Designing an antibody Fv against a Clostridium Ylxp-like protein

The target was the Ylxp-like protein from Clostridium: MIIGTAEIVIRISWANSLKEKRMVSRSILAKIKNKFNISVAEIENMDEHKKLTIGLCCVSNSTNKSNEIINEVINFIYDNTEGEVIDVFTEIL

The starting Fv, numbered sequentially along each chain: VH: DVKLQESGGGLVQPGGSLKLSCAASGFTFSDYGMSWVRQTPEKRLEWVAYINRAGDTTYYPDTVKGRFTISRDNAKNTLYLQMNSLKEDTAMYYCARYSSPKYRSGLMEVWGAGTTVTVSS VL: DIQMTQSPSSLSASLGGKVTITCKASQDIFNYLAWYQHKPGKGPRLLIHYTRILRPGIPSRFSGSGSGRDYSFSISNLEPEDIATYYCLQYQDLPTFGGGTKLEIK

A model of the two together, with the target as the first chain:
């Protein structure tokens, strides 16, 4: 069993409250959940309104397949987020 | 200030040995993975060793495997590279710290200025 | 090992101009690609990781793109401080560098 993981950090420079951040978070998480069969949630920096940290994981039978899925989700986030992706960390378990 | 400082380079004959040191300051050394990278006279960059933060996992490319040993002393904030059976190993040697204490990514972000090793008869 | 073929080996360009450097991987590297700037007497400086993410403090005139095996790096509005050698690095597996591109300003 191969587990792909990623952590994506998004800066929302215009957000001035946690409410504004949560609107961005809910929007992108819903879009990811609608398109991909993966587990995804906000995982860190819960108290920082200008920084959104998304965690995801997927299960597959190969390292290449896990990297393919992770790369597709990250590219989708780039194309569909209301913020700026500023960091990406990945790991295959 | 985050800083890495290499030392121990010099002139050595083929078949000889040399031990490099890298002194770390300005961060919690024991939280980070470390690597050695060399720049050859042809200006190619080559990764030559990795060690995880605990010091219990190491990786090497085939070109140096069995000849080079990376190690660390977390109490002394120092990274080492033991180089044996030297041959085509003339290069500037850099130590590098990985970018995140949380992840084992391959991103080498903090670098020293390097120390020169010359293998010549 | 994953081989990285970097082109060109050297470039000459005018201040204010734009240059593009390419790297081709021997296999898919799933955007696990970084770009480094290297100047004599200093260690390499990480500019871009994961193909196109700028590190903090790196000017937006630096950019990266690509996918699969084919990756590009560009510098627009060239400044004198951009004189350096540039390297790609894949980190999908054990890290390997491209051969480097020496940039000169004429």
């Amino acid at each position: 069993m191969i587990i792909g993981t990623a952590e994506i950090v998004i800066r929302i420079s215009w957000a001035n409250s946690l409410k504004e951040k949560r609107m961005v978070s809910r929007s992108i998480l819903a879009k990811i959940k609608n398109k991909f069969n993966i587990s995804v949630a906000e995982i860190e920096n819960m108290d920082e309104h200008k920084k959104l940290t998304i965690g995801l994981c997927c299960v597959s039978n190969s390292t290449n397949k896990s990297n393919e899925i992770i790369n597709e989700v990250i590219n989708f986030i780039y194309d569909n987020t209301e913020g700026e992706v500023i960091d990406v960390f990945t790991e295959i378990l | 200030d985050v800083k890495l400082q290499e030392s121990g380079g010099g002139l050595v004959q083929p078949g000889g040995s040399l031990k490099l040191s890298c002194a770390a300051s300005g961060f919690t050394f024991s939280d980070y993975g470390m690597s050695w990278v060399r720049q050859t006279p042809e200006k190619r960059l080559e990764w030559v060793a990795y060690i995880n933060r605990a010091g219990d996992t190491t990786y090497y490319p085939d070109t140096v495997k069995g000849r080079f040993t990376i190690s660390r002393d977390n109490a002394k904030n120092t990274l080492y590279l033991q180089m044996n059976s030297l041959k085509e190993d003339t290069a500037m040697y850099y130590c590098a710290r990985y970018s995140s204490p949380k992840y084992r990514s391959g991103l080498m972000e903090v670098w020293g200025a390097g120390t020169t090793v010359t293998v010549s008869s | 090992d994953i081989q990285m073929t970097q082109s060109p080996s050297s470039l000459s360009a005018s201040l204010g101009g734009k240059v593009t450097i390419t790297c081709k991987a021997s296999q898919d590297i799933f955007n696990y690609l970084a770009w480094y700037q290297h100047k004599p007497g200093k260690g390499p400086r990480l500019l871009i990781h994961y193909t196109r993410i700028l590190r903090p403090g790196i000017p937006s005139r630096f950019s990266g793109s690509g996918s699969g095996r084919d990756y590009s790096f560009s510098i627009s509005n060239l400044e004198p401080e951009d004189i350096a050698t540039y390297y790609c690095l894949q980190y999908q597996d054990l890290p390997t560098f491209g051969g480097g591109t020496k940039l000169e300003i004429k």

All structures and effects on binding here came from prediction, not laboratory measurement.

The first mutant, VH Tyr103→Phe/VL Phe30→Ser, appeared to compromise predicted binding severely. It yielded no reliable pose. In CDR-H3, Tyr103 had hydrogen-bonded to target Glu7 and rested against Phe89, while Phe30 in CDR-L1 had covered target Asn64, Asn67 and Glu68, a helical surface probably too broad for serine.

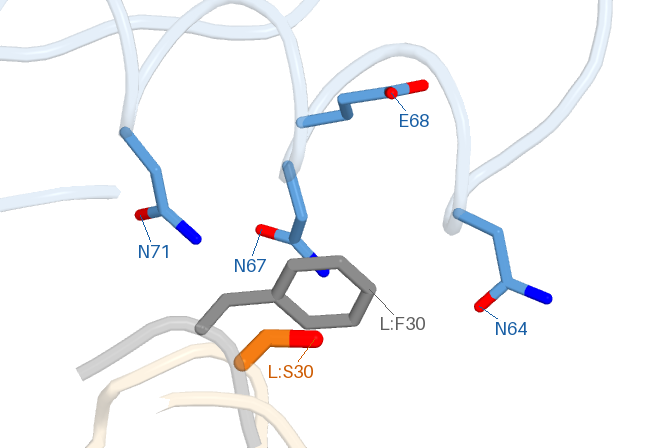
VL Phe30→Ser beside target Asn64, Asn67, Glu68 and Asn71, with the old side chain gray, the new one orange and target residues blue. Throughout, dashed lines are the polar contacts of just the one model drawn; some don't hold up in repeat predictions, and the text doesn't count them.

After VH Tyr103→Phe/VL His49→Ile, predicted affinity stood far above the starting design's, and both edits were kept. Phe103 made no lasting contact, and framework Ile49 gave up histidine's hydrogen bond to target Asp87, only brushing Asp87 and Val88. VL Arg55 gained a hydrogen bond to the target Ile86 backbone. These contacts hardly explained so large a gain, but the result pointed to Ser30 as the earlier problem.

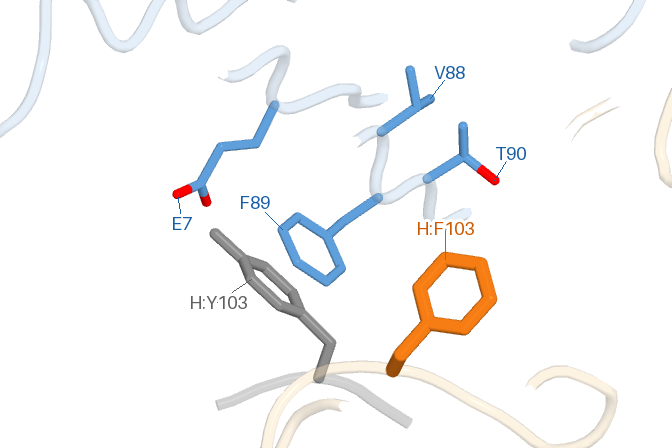
VH Tyr103→Phe with target Glu7, Val88, Phe89 and Thr90.

The VL Asn31→Arg/Tyr50→Ile mutant showed greatly reduced binding in the model. Asn31 had lain against target Asn71, whereas arginine only grazed that area. In CDR-L2, Tyr50 had hydrogen-bonded to target Asn71 and packed against Ile74. Isoleucine, which has no polar group, touched Val88 instead.

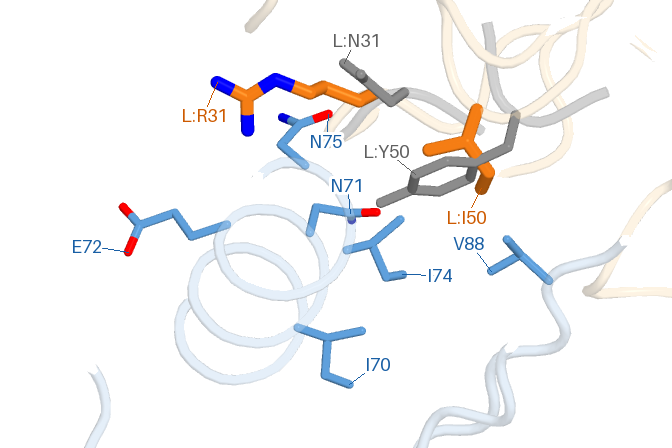
VL Tyr50→Ile/Asn31→Arg with target Asn71, Glu72, Ile74, Asn75 and Val88.

For VH Lys102→Tyr/VL Arg55→His, predicted affinity came out behind the best design so far. Tyr102 leaned on target Glu91 in place of lysine's salt bridge to Glu7. His55 kept neither arginine's salt bridge to target Asp87 nor its bond to the Ile86 backbone. Removing two positive charges from an acidic surface plausibly did the harm.

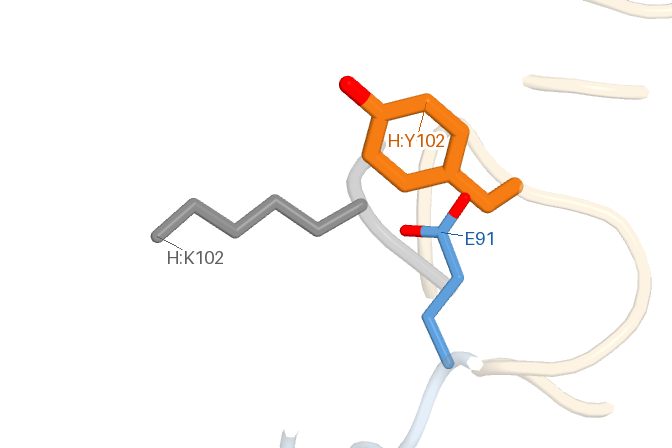
VH Lys102→Tyr near target Glu91, with the old binder laid onto the new pose.

VH Glu109→Ala/VL Asn31→Gln probably bound better than the best design so far, by the prediction, and replaced it. Glutamine, one carbon longer than asparagine, stayed against target Asn71 and added hydrogen bonds to Asn71 and Asn75. VL Arg52 also bonded to Asn75, though Arg55 lost its backbone bond. VH position 109 made no stable contact either way, but shedding a negative charge may have helped too.

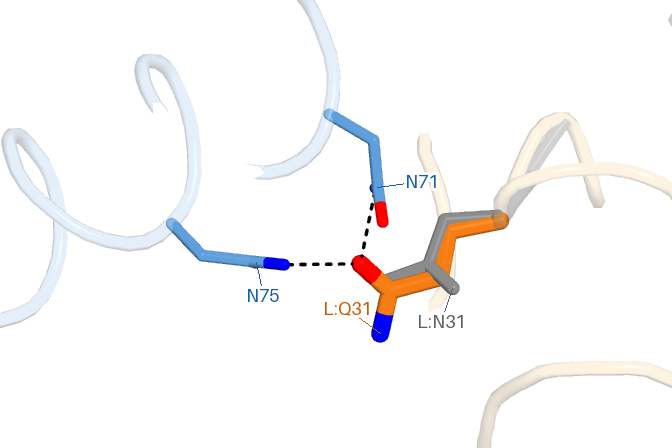
VL Asn31→Gln with target Asn71 and Asn75.

VH Leu107→Phe/VL Tyr32→Gln appeared to boost predicted binding, and both edits were carried forward. Leucine had made no lasting contact, but the larger Phe107 reached target Phe89, pairing two aromatic rings. Gln32 kept tyrosine's hydrogen bond to target Asn67 while losing its packing and its bond to Thr90. VL Phe30 now also lay against target Asn71, and Tyr50 against Val88.

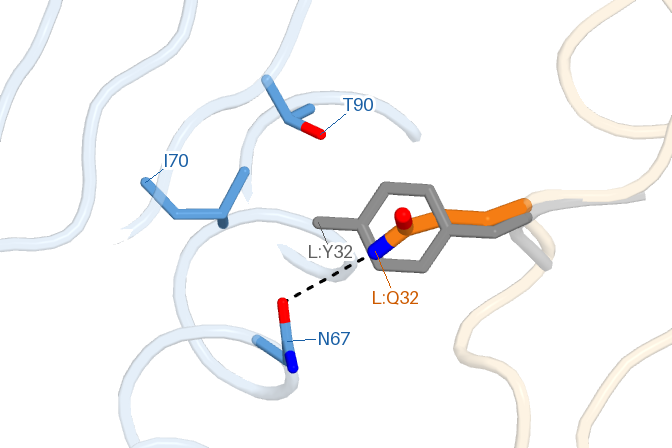
VL Tyr32→Gln with target Asn67, Ile70 and Thr90.

After VL Phe30→Ser/Tyr50→Trp, computed affinity stood far below that of the best design so far. Serine hydrogen-bonded to target Asn67 but left Asn64 and Glu68 uncovered. Tryptophan packed more widely than tyrosine, yet lacked its hydrogen bond to target Asn71. VL Gln31 and Gln32 also lost their bonds to target Asn75 and Asn67, suggesting a disturbed polar network.

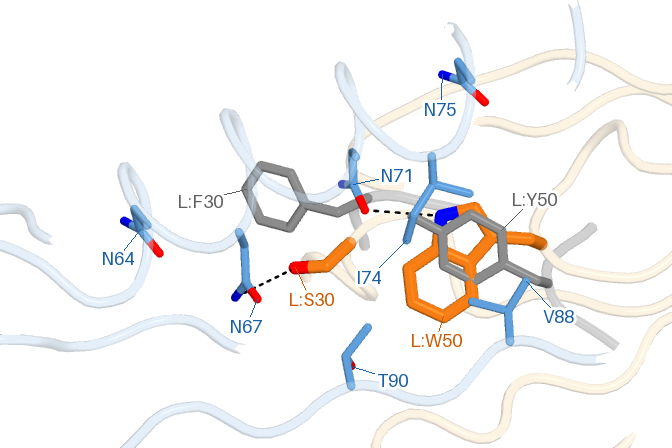
VL Tyr50→Trp/Phe30→Ser with target Asn64, Asn67, Asn71, Ile74, Val88 and Thr90.

The VH Arg104→Ser/VL Tyr50→Pro mutant showed sharply reduced predicted binding. The model could not place it with confidence. Arg104 had held no stable contact in the best design so far, so suspicion fell on proline, which could hardly span target Asn71, Ile74 and Val88 and might distort the loop.

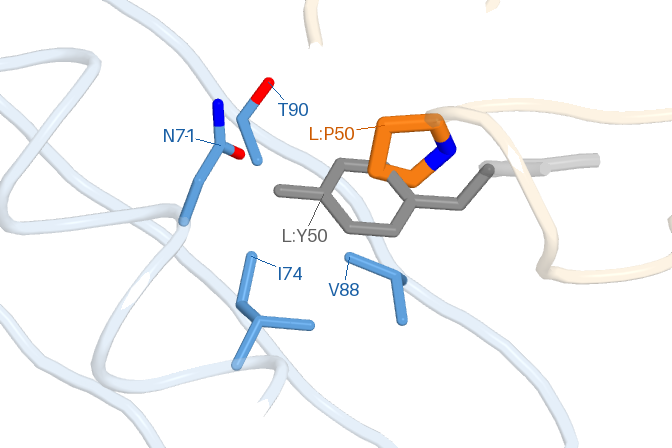
VL Tyr50→Pro with target Asn71, Ile74, Val88 and Thr90.

With VL Tyr50→Pro/Arg52→Ser, modelled affinity came out far behind the best design so far. Arg52 had hydrogen-bonded to target Asn75, packed against Tyr78 and formed a salt bridge with Asp79. With both large side chains gone, the Fv adopted a different pose, with Pro50 against target Met23 and Ser52 just grazing it.

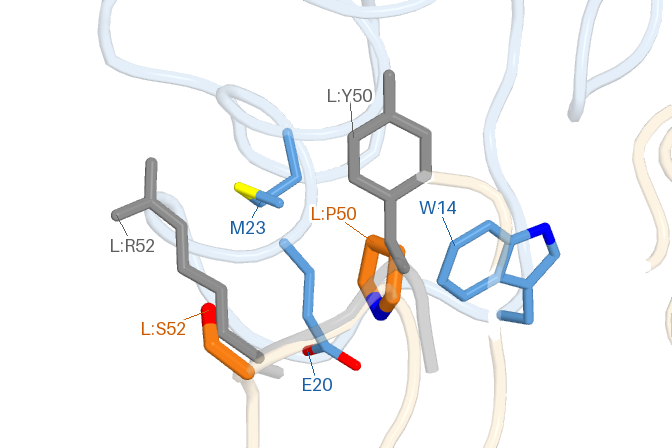
VL Tyr50→Pro/Arg52→Ser near target Trp14, Glu20 and Met23, with the old binder laid onto the new pose.

VH Ser105→His/VL Arg52→Met probably bound about as well as the best design so far, according to the model, and was not adopted. Histidine, like serine, only skimmed target Thr90. Methionine lost arginine's polar bonds but still lay against target Tyr78. That packing may have been the more important job, although new contacts, including a salt bridge from VH Lys102 to target Glu44, could have compensated.

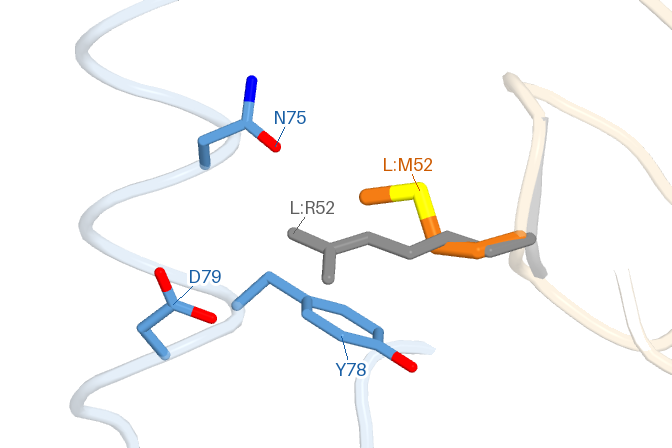
VL Arg52→Met with target Asn75, Tyr78 and Asp79.

VL Gln31→Ile/Ile49→Leu appeared to weaken predicted binding greatly. Leu49 sat more firmly on target Val88, but nonpolar Ile31 could only rest against Asn71, losing both of glutamine's hydrogen bonds. VL Tyr50 also switched its bond from target Asn71 to Thr90. Leaving the target's asparagines without these partners was a likely cost.

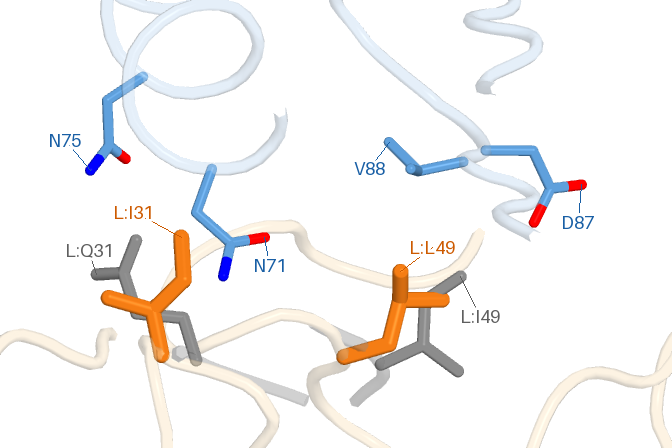
VL Gln31→Ile/Ile49→Leu with target Asn71, Asn75, Asp87 and Val88.

After VH Lys102→Asp/VL Phe30→Val, expected affinity stood far below that of the best design so far. No dependable pose emerged. Lys102 had only brushed target Glu91, but aspartate could be repelled there. Valine, though hydrophobic, was probably too small to cover target Asn64 through Asn71 as the ring had.

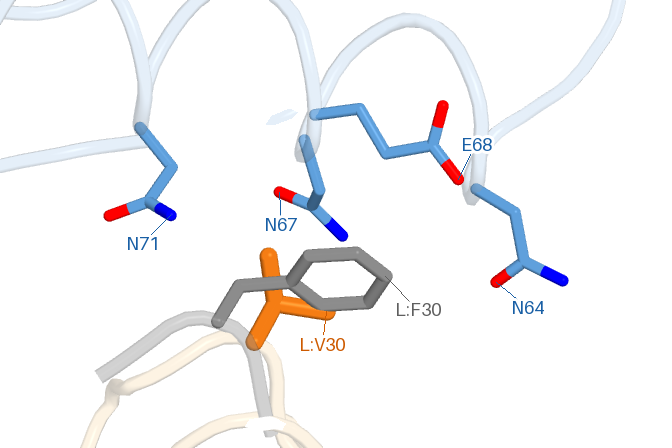
VL Phe30→Val with target Asn64, Asn67, Glu68 and Asn71.

The VL Phe30→Gln/Gln31→Tyr mutant showed much weaker binding in the prediction. The polar and aromatic side chains had in effect traded places. Gln30 contacted target Asn67 and hydrogen-bonded to Asn71 but abandoned Asn64 and Glu68, while Tyr31 leaned on Asn71 without either of glutamine's bonds. The helix seemed to favor the previous order.

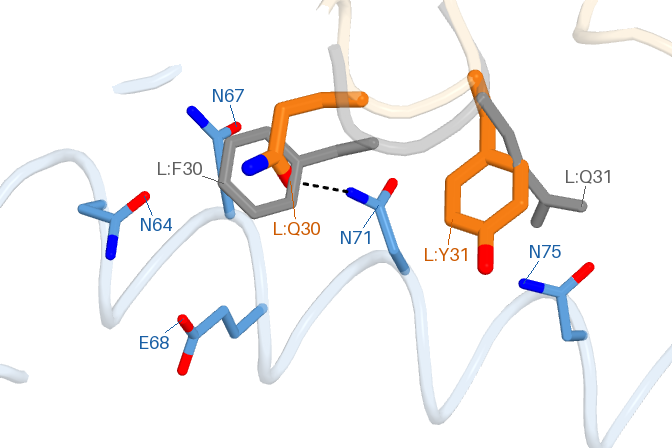
VL Phe30→Gln/Gln31→Tyr with target Asn64, Asn67, Glu68, Asn71 and Asn75.

For VL Gln31→Leu/Ile49→Tyr, computed affinity came out far behind the best design so far. The pose was too uncertain to read. Leucine could not supply glutamine's hydrogen bonds to target Asn71 and Asn75, and tyrosine may have been too bulky where isoleucine had just reached Asp87 and Val88.

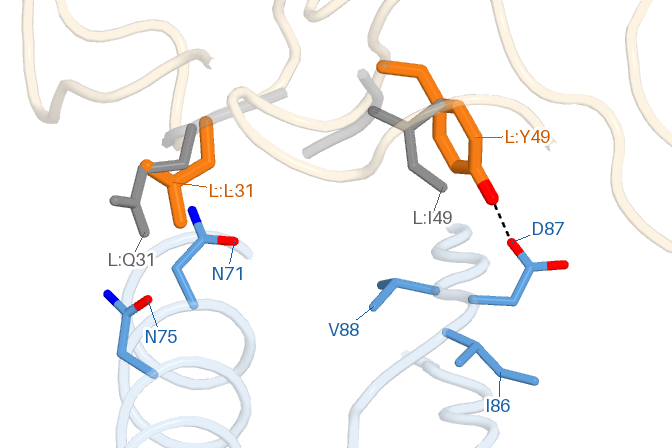
VL Gln31→Leu/Ile49→Tyr with target Asn71, Asn75, Ile86, Asp87 and Val88.

VH Ser99→Asn/VL Ile49→Asn probably bound far worse than the best design so far, in the model's estimate. Position 99, in CDR-H3, still only grazed target Phe89, and position 49 still only grazed Asp87 and Val88. The contacts did not explain the drop.

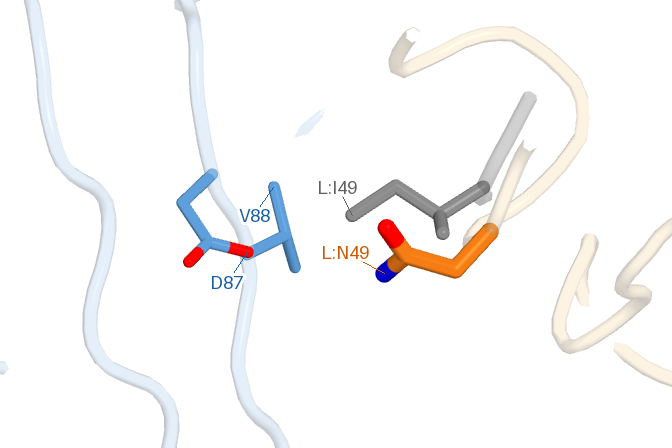
VL Ile49→Asn with target Asp87 and Val88.

VL Tyr50→Ala/Arg52→Gly appeared to compromise predicted binding heavily. It gave no trustworthy pose. A methyl group and a bare backbone presumably could not replace two side chains that had reached target Asn71, Ile74, Asn75, Tyr78, Asp79 and Val88.

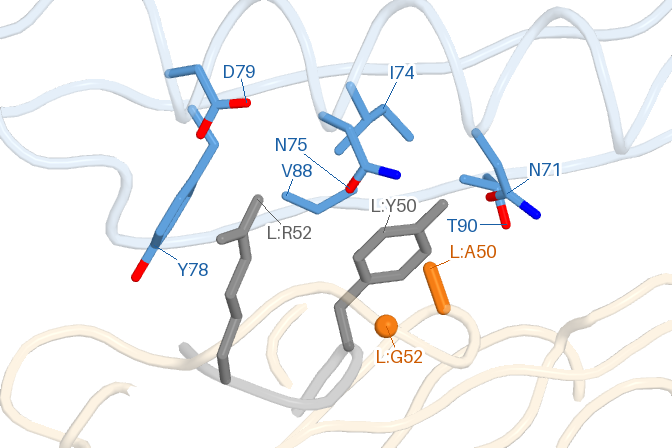
VL Tyr50→Ala/Arg52→Gly with target Asn71, Ile74, Asn75, Tyr78, Asp79 and Val88.

After VL Phe30→Ser/Ile53→Phe, predicted affinity stood far below that of the best design so far. Isoleucine had lain along target strand residues Val85, Ile86 and Val88. Phenylalanine left Ile86 and reached Ile74 and Tyr78, while VL Arg55 lost its salt bridge to target Asp87. Ser30 replaced the ring's broad packing with a hydrogen bond to target Asn67. Since every mutant with Ser30 had fared badly, Phe53 could not be judged separately.

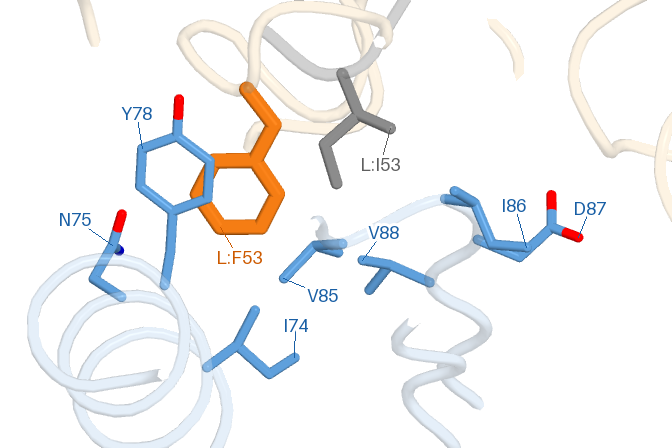
VL Ile53→Phe with target Ile74, Tyr78, Val85, Ile86 and Val88.

The best design overall carried VH Tyr103→Phe/Leu107→Phe/Glu109→Ala and VL Asn31→Gln/Tyr32→Gln/His49→Ile. It had a confidently modelled interface and was predicted to bind far better than the starting design.

Its sequence was: VH: DVKLQESGGGLVQPGGSLKLSCAASGFTFSDYGMSWVRQTPEKRLEWVAYINRAGDTTYYPDTVKGRFTISRDNAKNTLYLQMNSLKEDTAMYYCARYSSPKFRSGFMAVWGAGTTVTVSS VL: DIQMTQSPSSLSASLGGKVTITCKASQDIFQQLAWYQHKPGKGPRLLIIYTRILRPGIPSRFSGSGSGRDYSFSISNLEPEDIATYYCLQYQDLPTFGGGTKLEIK

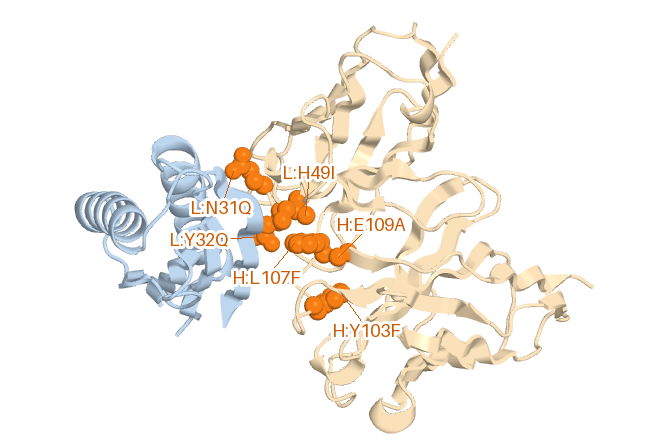
The final complex, target pale blue and binder pale orange, with side chains that differ from the start as orange spheres.

The predictions favored an interface carried mainly by VL, across a target helix and strand, though paired edits left each residue's share uncertain. Along the helix, they favored a broad ring, VL Phe30, over target Asn64, Asn67 and Glu68, with amides at VL 31 and 32 to hydrogen-bond to target Asn67, Asn71 and Asn75. VL Tyr50 combined a bond to target Asn71 with packing on Ile74 and Val88, and VL 52 suited a long side chain, arginine or methionine, against target Tyr78.

Along the strand, they favored VL Ile53 on target Val85, Ile86 and Val88, isoleucine at VL 49, a positive VL Arg55 facing target Asp87, and an aromatic VH Phe107 against target Phe89. The changes to avoid, on these predictions, were replacing VL Phe30 or Tyr50, putting a hydrophobic residue at VL 31, and removing positive charge at VH 102 and VL 55 beside the target's acidic residues.